The target is an HMA domain-containing protein from Rhodobacterales.

Target sequence: MKTLMIFSVPKMTCGHCISAIEKGIKAKGPSAVIATDLDLYLVTVQSTLEQAAVRQTIVDAGYDASVA

Starting antibody Fv, with VH and VL each numbered sequentially: VH: QVQLLESGGKLVKPGGSLRLSCAASGFTLEDSAMIWIRQAPGKGLEWISYIRARNGKKIYADSLMGRFTISRDNAKNSLYLQMNSLRTEDTAVYYCARRSPIDDEDSGTVHLDMHWGQGTLVTVSS VL: DIVMTQSPLSLPVTPGEPASISCRSSQSLTNSSGMAYLEWYLQKPGQSPQLLIYLASFRASGVPDRFSGSGSGTDFTLKISRVEAEDAGVYYCMQRFSSPKTFGGGTKVEIK

Backbone model:
């Protein structure tokens, strides 16, 4: 786990949203460490996964995401 | 430049009410999480109340027992704290604070930051 | 409410020496993936507080790299590798794991 990534996910407004995003990321990188912030709509990920792959995973879960 | 200016602190008798204001400039208040934090004289920090960015969900410390209400007026870019049934233990400097991500470099790195006002003193005494 | 306990209460330090401050929580602040919702703040004399560290180990904007945070579960540490005069003040840990968010009682760092 070498890289800290932070994404803005404006539509992440509930616990179901968080669970879907976390599940998607963990499926690609089981050792990923993930924090969410519903106050600022941020997803923080520490992982060896590529930043673009993590962003795309969030998008695939149904949520627009940009590198914050 | 981001600035937060608290006002409205004064001497109030126990049982009284007081409304604090926090005027924000340099950013859109609705887009930030906004916080009230207090510090009794010579004591540590105590989190009071919080309003989320955008949807405006309000969260309060349990110790307030429903006596305080946070609100914002997006047109005036201002945050408020309505305090009712004041007690001597509410005597403190009250800070408003902004919690926000900030991009130090356009390299995909974001750091968390907080901006604080200078505070306004509320004294509750008979 | 999650209780946050800091030690020591007061920490006199010689400039250029390291300093270490401990924070313990009454329950784990670490989520299922291993991220800890712990922050460190500094209040310099006569000033408003400032954020130093978030998520236990990440420095806030503008914070020098002599500040580092570590820990997980219920035990957390803030280290200053080489204390400078401007580091004097009261350091607070704070948890954001659950509401209400709560601060530790503070550790006063004094330059001697």
């Amino acid at each position: 786990m070498k890289t800290l990534m932070i994404f803005s996910v404006p539509k992440m407004t509930c616990g179901h949203c968080i669970s879907a995003i976390e599940k998607g990321i963990k499926a690609k990188g089981p050792s990923a460490v993930i924090a969410t912030d519903l106050d600022l709509y941020l997803v923080t990920v520490q992982s060896t996964l590529e930043q673009a792959a993590v962003r795309q995973t969030i998008v695939d879960a149904g949520y627009d995401a940009s590198v914050a | 430049q981001v600035q937060l200016l608290e006002s409205g602190g004064k001497l109030v008798k126990p049982g009284g009410s007081l409304r604090l204001s926090c005027a924000a400039s340099g950013f859109t208040l609705e887009d930030s999480a906004m916080i009230w934090i207090r510090q009794a004289p010579g004591k540590g920090l105590e989190w009071i109340s919080y309003i989320r960015a955008r949807n405006g969900k309000k969260i309060y410390a349990d110790s307030l027992m429903g006596r305080f209400t946070i609100s914002r007026d997006n047109a005036k870019n201002s945050l408020y704290l309505q305090m009712n049934s004041l007690r001597t233990e509410d005597t403190a400097v009250y800070y408003c604070a902004r919690r926000s991500p900030i991009d130090d470099e356009d390299s995909g790195t974001v750091h968390l930051d907080m901006h604080w006002g200078q505070g306004t003193l509320v004294t509750v005494s008979s | 409410d999650i209780v946050m306990t800091q030690s020591p209460l007061s920490l006199p330090v010689t400039p250029g020496e390291p300093a270490s401050i401990s924070c313990r929580s009454s329950q784990s602040l670490t989520n299922s993936s291993g991220m800890a919702y712990l922050e460190w703040y500094l209040q310099k004399p006569g000033q408003s507080p400032q954020l130093l560290i978030y998520l236990a180990s990440f420095r806030a904007s503008g914070v020098p790299d002599r500040f580092s945070g570590s820990g997980s579960g219920t035990d957390f540490t803030l280290k200053i590798s080489r204390v400078e005069a401007e580091d004097a003040g009261v350091y607070y840990c704070m948890q954001r794991f659950s509401s209400p968010k709560t601060f530790g009682g503070g550790t006063k760092v004094e330059i001697k």

All structures and binding outcomes here are computed predictions, not experimental measurements.

## VH 111 and VL 33

With VH histidine 111 to valine and VL serine 33 to threonine, predicted binding is better than that of the starting design. In CDR-L1, Thr33 keeps serine's contact with target Val33 and its hydrogen bond to the Ile34 backbone, and now packs against Ile34 too, plausibly through its extra methyl. VH 111 makes no steady contact either way, but the credit cannot be divided. This variant becomes the reference, our running best.

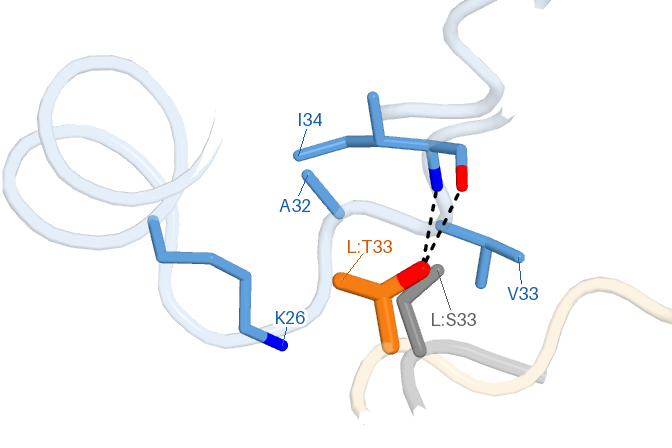
VL serine 33 to threonine beside target Val33 and Ile34, with the old side chain gray, the new one orange and target residues blue. Dashes in these pictures mark polar contacts in a single prediction; some don't hold up in repeat predictions, and the text doesn't count them.

## VH 33

The VH alanine 33 to leucine variant, modelled with the target, seems a stronger binder. Both residues contact target Asp39 and Leu40 from CDR-H1, so leucine probably just fills the space better. VH Pro101 also reaches target Ala68, while two links go: VH Ala53 to the target Asp39 backbone, and the VH Arg99 salt bridge to target Asp37. Leu33 is carried forward.

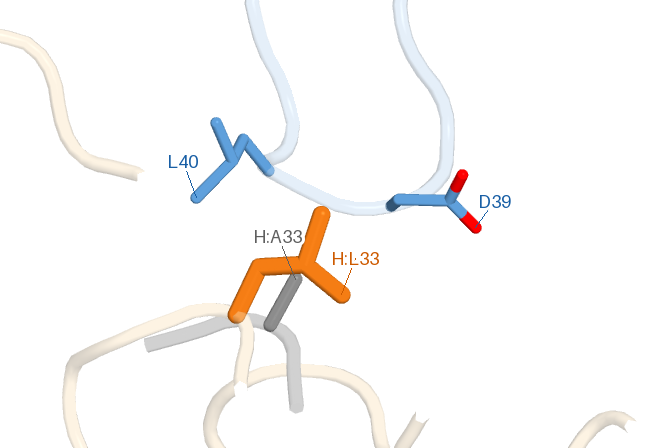
VH alanine 33 to leucine, with target Asp39 and Leu40.

## VH 54, VL 34 and VL 96

All told, VH arginine 54 to proline, VL glycine 34 to leucine and VL arginine 96 to histidine give much weaker predicted binding. His96 forfeits salt bridges to target Asp37 and Asp39, and the other two positions lose only glancing contacts. VH Ala53 also loses its backbone hydrogen bond to target Tyr41, perhaps because the neighbouring proline constrains CDR-H2. No single mutation can be blamed, and none is kept.

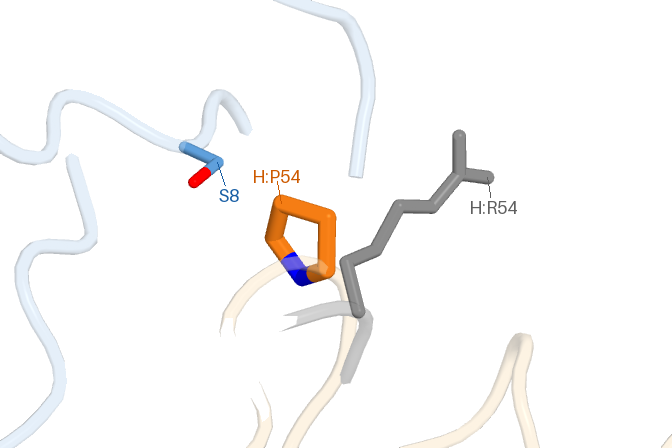
VH arginine 54 to proline near target Ser8, with the old binder laid onto the new pose.

## VH 101 and VL 96

Together, VH proline 101 to valine and VL arginine 96 to threonine appear to favor binding in the model. In CDR-H3, Val101 keeps target Leu42 and trades Ala68 for Ile6, a reasonable setting for a branched hydrophobe. Thr96 makes no steady contact, so the arginine's two salt bridges seem dispensable, at least alongside Val101. Both mutations enter the reference.

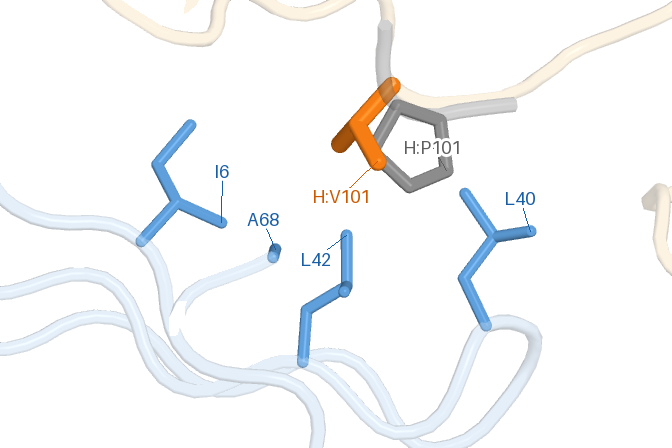
VH proline 101 to valine among target Ile6, Leu42 and Ala68.

## VL 33 and VL 58

After VL threonine 33 to valine and VL phenylalanine 58 to tyrosine, predicted binding is far worse than that of the reference. Valine has no hydroxyl for the target Ile34 backbone, and VL Asn31 loses its bond there too. The pose shifts, bringing VL Val33 against target Leu4, Ala35 and Thr44, while Tyr58 leaves Leu4 and Gln46. The new packing apparently cannot compensate, and both mutations are dropped.

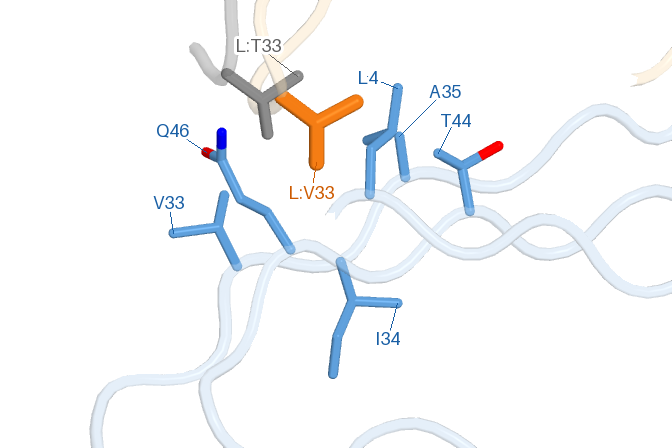
VL threonine 33 to valine near target Leu4, Ile34, Ala35 and Thr44, with the old binder laid onto the new pose.

## VH 50, VL 32 and VL 33

The variant with VH tyrosine 50 to isoleucine, VL serine 32 to methionine and VL threonine 33 to glutamine models as a much weaker binder. Ile50 still touches target Asp39 but cannot hydrogen-bond to it. The longer Gln33 reaches target Glu22 and bonds to Lys26, abandoning the Ile34 backbone, and Met32 finds no steady partner. Either lost bond could matter; the reference stands.

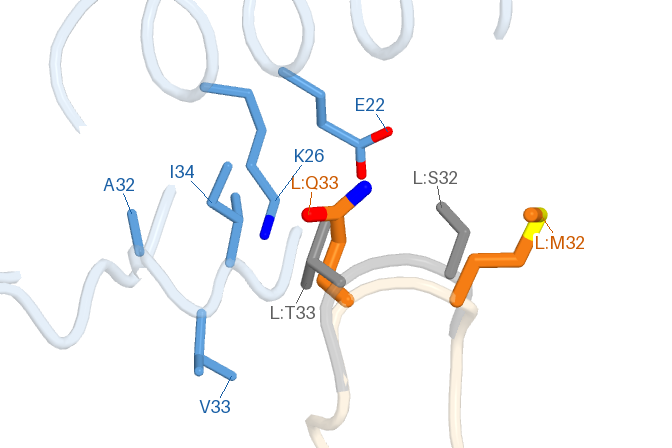
VL threonine 33 to glutamine and serine 32 to methionine, with target Glu22, Lys26 and Ile34.

## VH 53

On balance, VH alanine 53 to lysine is predicted to bind about the same. Lysine adds packing on target Leu40 and Tyr41 and preserves the bond to Tyr41. That bond comes from the binder's backbone, which may explain the tolerance for a longer side chain. Alanine stays.

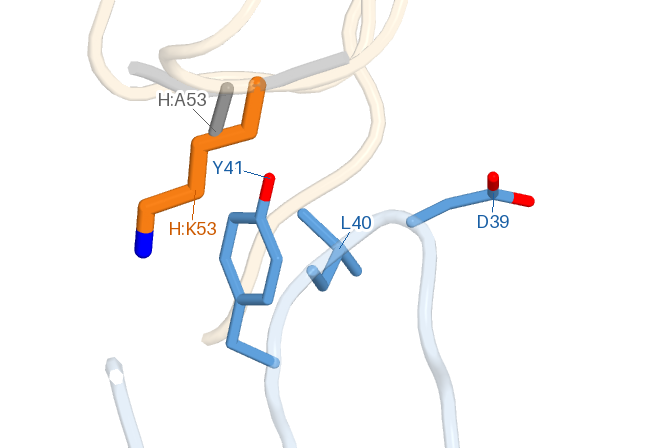
VH alanine 53 to lysine beside target Leu40 and Tyr41.

## VL 33 and VL 55

Taken together, VL threonine 33 to serine and VL leucine 55 to serine strongly disfavor predicted binding. Ser33 keeps the backbone hydrogen bond but gives up packing on target Ile34. In CDR-L2, Ser55 loses target Ala35 and Thr44, presumably being too short to cover them. Both mutations strip nonpolar contact, and neither is kept.

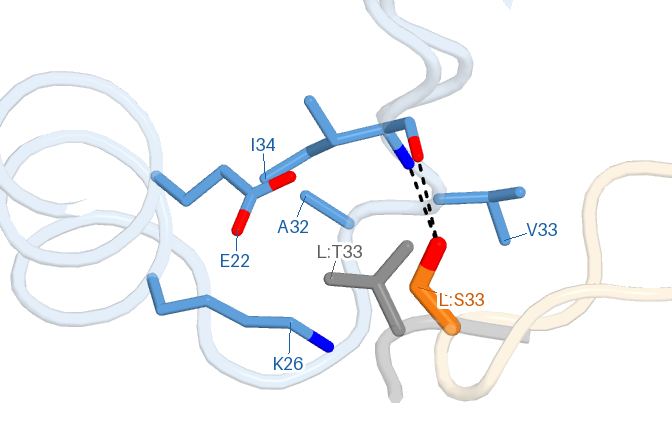
VL threonine 33 to serine, with target Val33 and Ile34.

## VH 52

Predicted binding after VH arginine 52 to methionine is worse than that of the reference. Methionine packs on target Asp39 and Tyr41 but cannot replace the salt bridge to Asp39, the likely cost. The VH Ala53 bond to target Tyr41 and the VH Val101 contact with target Ile6 also disappear. Arginine stays.

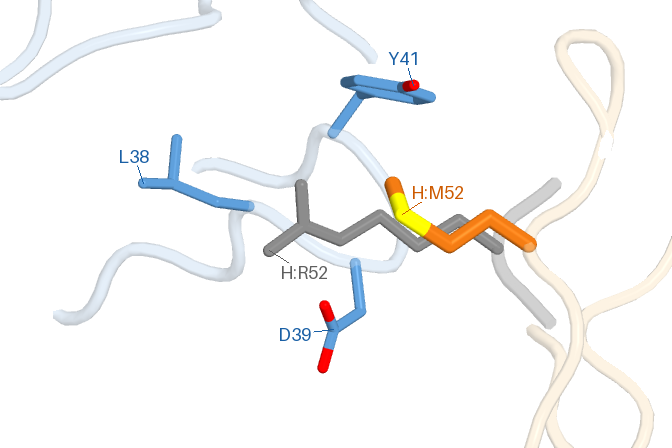
VH arginine 52 to methionine beside target Asp39 and Tyr41.

## VL 37

Modelled in complex, the VL tyrosine 37 to proline variant looks a far weaker binder. Tyrosine packs on target Ala35 and hydrogen-bonds to the Thr36 backbone; proline does neither. VL Asn31 and Thr33 also lose their bonds to the target Ile34 backbone, suggesting that Tyr37 helps seat CDR-L1 along this strand. The reference is unchanged.

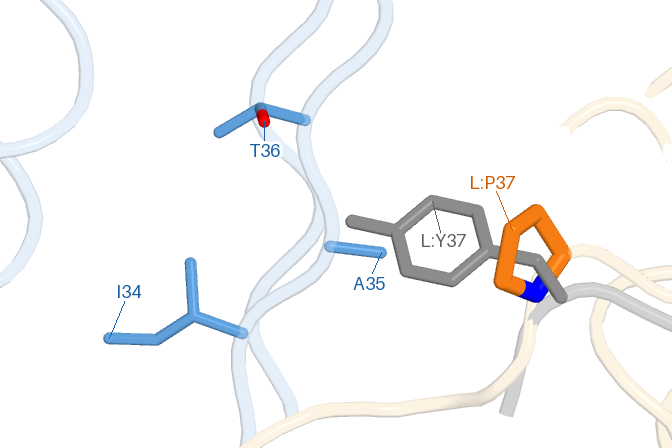
VL tyrosine 37 to proline, with target Ile34, Ala35 and Thr36.

## VH 99

Overall, VH arginine 99 to leucine is predicted to bind much more weakly. Both side chains pack on target Leu40; elsewhere, VH Val101 loses target Ile6 and VH Arg52 gains target Leu38. These small changes do not explain so large a drop, though arginine may support CDR-H3 or complement the nearby acidic residues. It is retained.

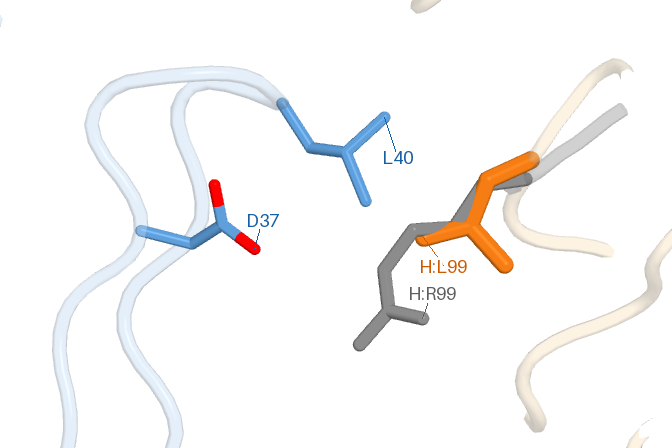
VH arginine 99 to leucine near target Asp37 and Leu40.

## VH 52 and VL 37

Combined, VH arginine 52 to histidine and VL tyrosine 37 to threonine appear highly unfavorable for modelled binding. His52 offers target Asp39 a hydrogen bond in place of a salt bridge. Thr37 only grazes target Ala35, and its hydroxyl probably falls short of the Thr36 backbone. VH Ala53 and Arg54 also let go of target Tyr41. Neither mutation is kept.

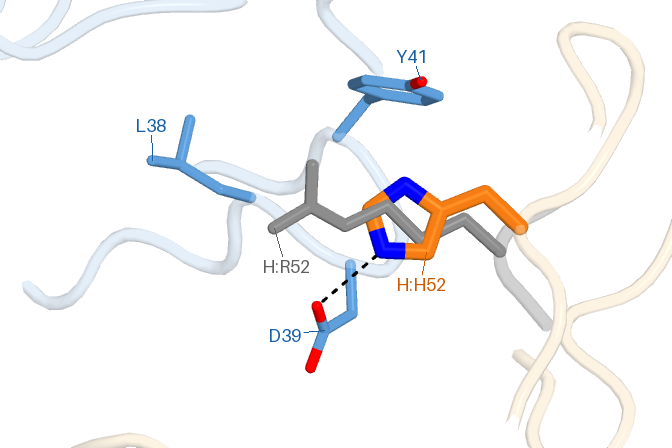
VH arginine 52 to histidine, with target Asp39 and Tyr41.

## VH 54 and VL 34

With VH arginine 54 to proline and VL glycine 34 to glutamine, predicted binding falls far below that of the reference. Pro54 still packs on target Tyr41, and Gln34, like glycine, just brushes target Val33. VH Ala53 again loses its bond to target Tyr41. Both Pro54 variants also replace VL Gly34, so the cause could be backbone strain in either loop. Both mutations are dropped.

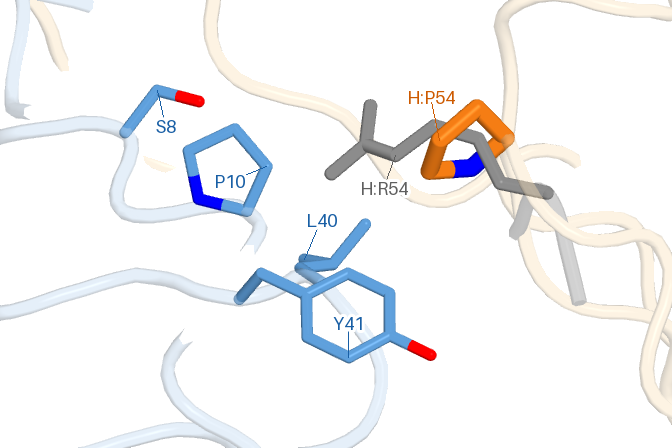
VH arginine 54 to proline near target Pro10, Leu40 and Tyr41.

## VH 110 and VL 35

The variant with VH valine 110 to isoleucine and VL methionine 35 to leucine is modelled as a much weaker binder. Ile110 keeps target Ile6 and Ala68, and Leu35 keeps target Val33, Ile34 and Ala35. Only the VH Val101 contact with target Leu42 goes, which leaves the size of the drop unexplained; added bulk or branching may fit poorly. The reference stands.

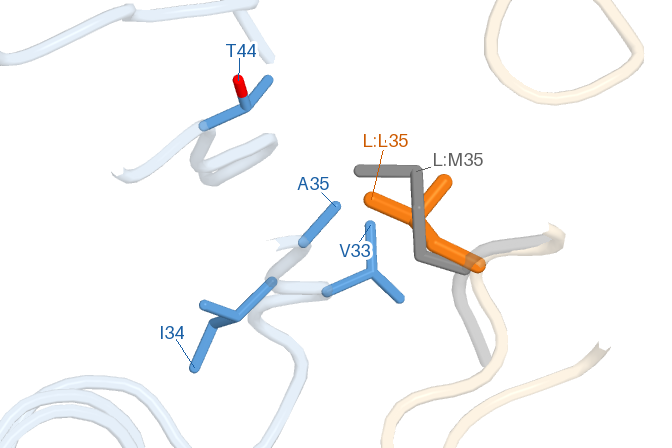
VL methionine 35 to leucine against target Val33, Ile34 and Ala35.

## VL 55

All told, VL leucine 55 to isoleucine is predicted to bind far more weakly. Isoleucine keeps target Thr44 but loses Ala35, while VL Met35 picks up Thr44. Serine here also lost Ala35, so leucine's particular shape, spanning both target residues, seems to count for more than hydrophobicity alone. Leucine stays.

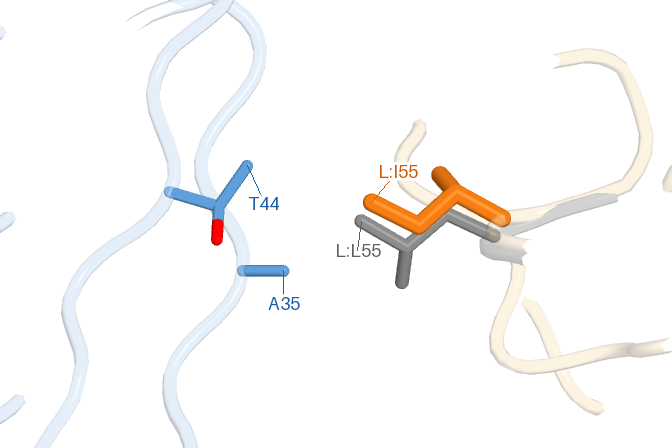
VL leucine 55 to isoleucine, with target Ala35 and Thr44.

## VH 102, VH 103 and VH 110

Taken together, VH isoleucine 102 to valine, aspartate 103 to tyrosine and valine 110 to glycine appear to favor binding in the model. Positions 102 and 103 make no steady contact before or after. Gly110 retains only slight contact with target Ile6 and Ala68, while VH Val101 gains Ala68. CDR-H3 may settle better with less bulk at 110, but the contacts do not establish the cause. All three are carried forward.

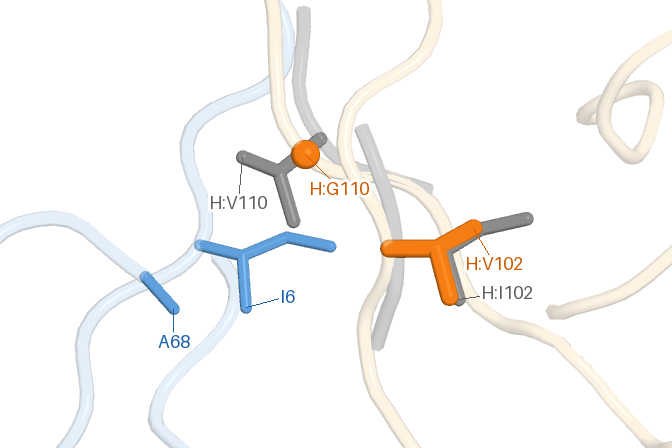
VH valine 110 to glycine and isoleucine 102 to valine, with target Ile6 and Ala68.

## The resulting design

That last variant is the best overall, with a confidently modelled interface and predicted binding far better than at the start. It carries VH Leu33, Val101, Val102, Tyr103, Gly110 and Val111, and VL Thr33 and Thr96.

Final sequence: VH: QVQLLESGGKLVKPGGSLRLSCAASGFTLEDSLMIWIRQAPGKGLEWISYIRARNGKKIYADSLMGRFTISRDNAKNSLYLQMNSLRTEDTAVYYCARRSVVYDEDSGTGVLDMHWGQGTLVTVSS VL: DIVMTQSPLSLPVTPGEPASISCRSSQSLTNSTGMAYLEWYLQKPGQSPQLLIYLASFRASGVPDRFSGSGSGTDFTLKISRVEAEDAGVYYCMQTFSSPKTFGGGTKVEIK

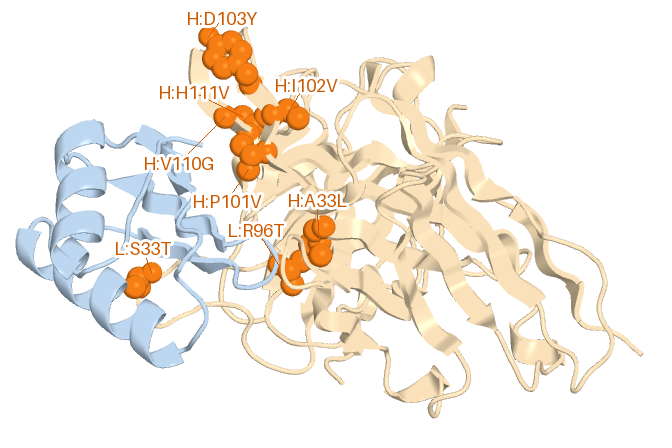
The final complex, target pale blue and binder pale orange, with side chains that differ from the start as orange spheres.

## What this target wants

Along the target strand from Val33 to Thr36, the predictions favor hydrogen bonds to the backbone combined with close packing. VL Asn31, Thr33 and Tyr37 supply the bonds, so position 33 seems to want a small hydroxyl side chain and 37 a long aromatic one. VL Met35 lies along the strand, Leu55 spans target Ala35 and Thr44, and Phe58 covers target Leu4 and Gln46.

Around target Asp39, they favor positive charge and hydrogen-bond donors: VH Arg52 and Tyr50, joined in the final model by VL Lys101. VH Leu33 and Arg99 pack on target Leu40, and the VH 53 backbone and Asn55 bond to target Tyr41. The hydrophobic patch of target Ile6, Leu42 and Ala68 suits a compact nonpolar residue such as VH Val101.

The predictions argue against replacing VH Arg52 or Arg99 with neutral residues, shortening VL Tyr37, or reshaping VL Leu55. More tentatively, since these mutations came with others, avoid proline at VH 54, bulk at VL 34, and losing the hydroxyl at VL 33 or VH 50.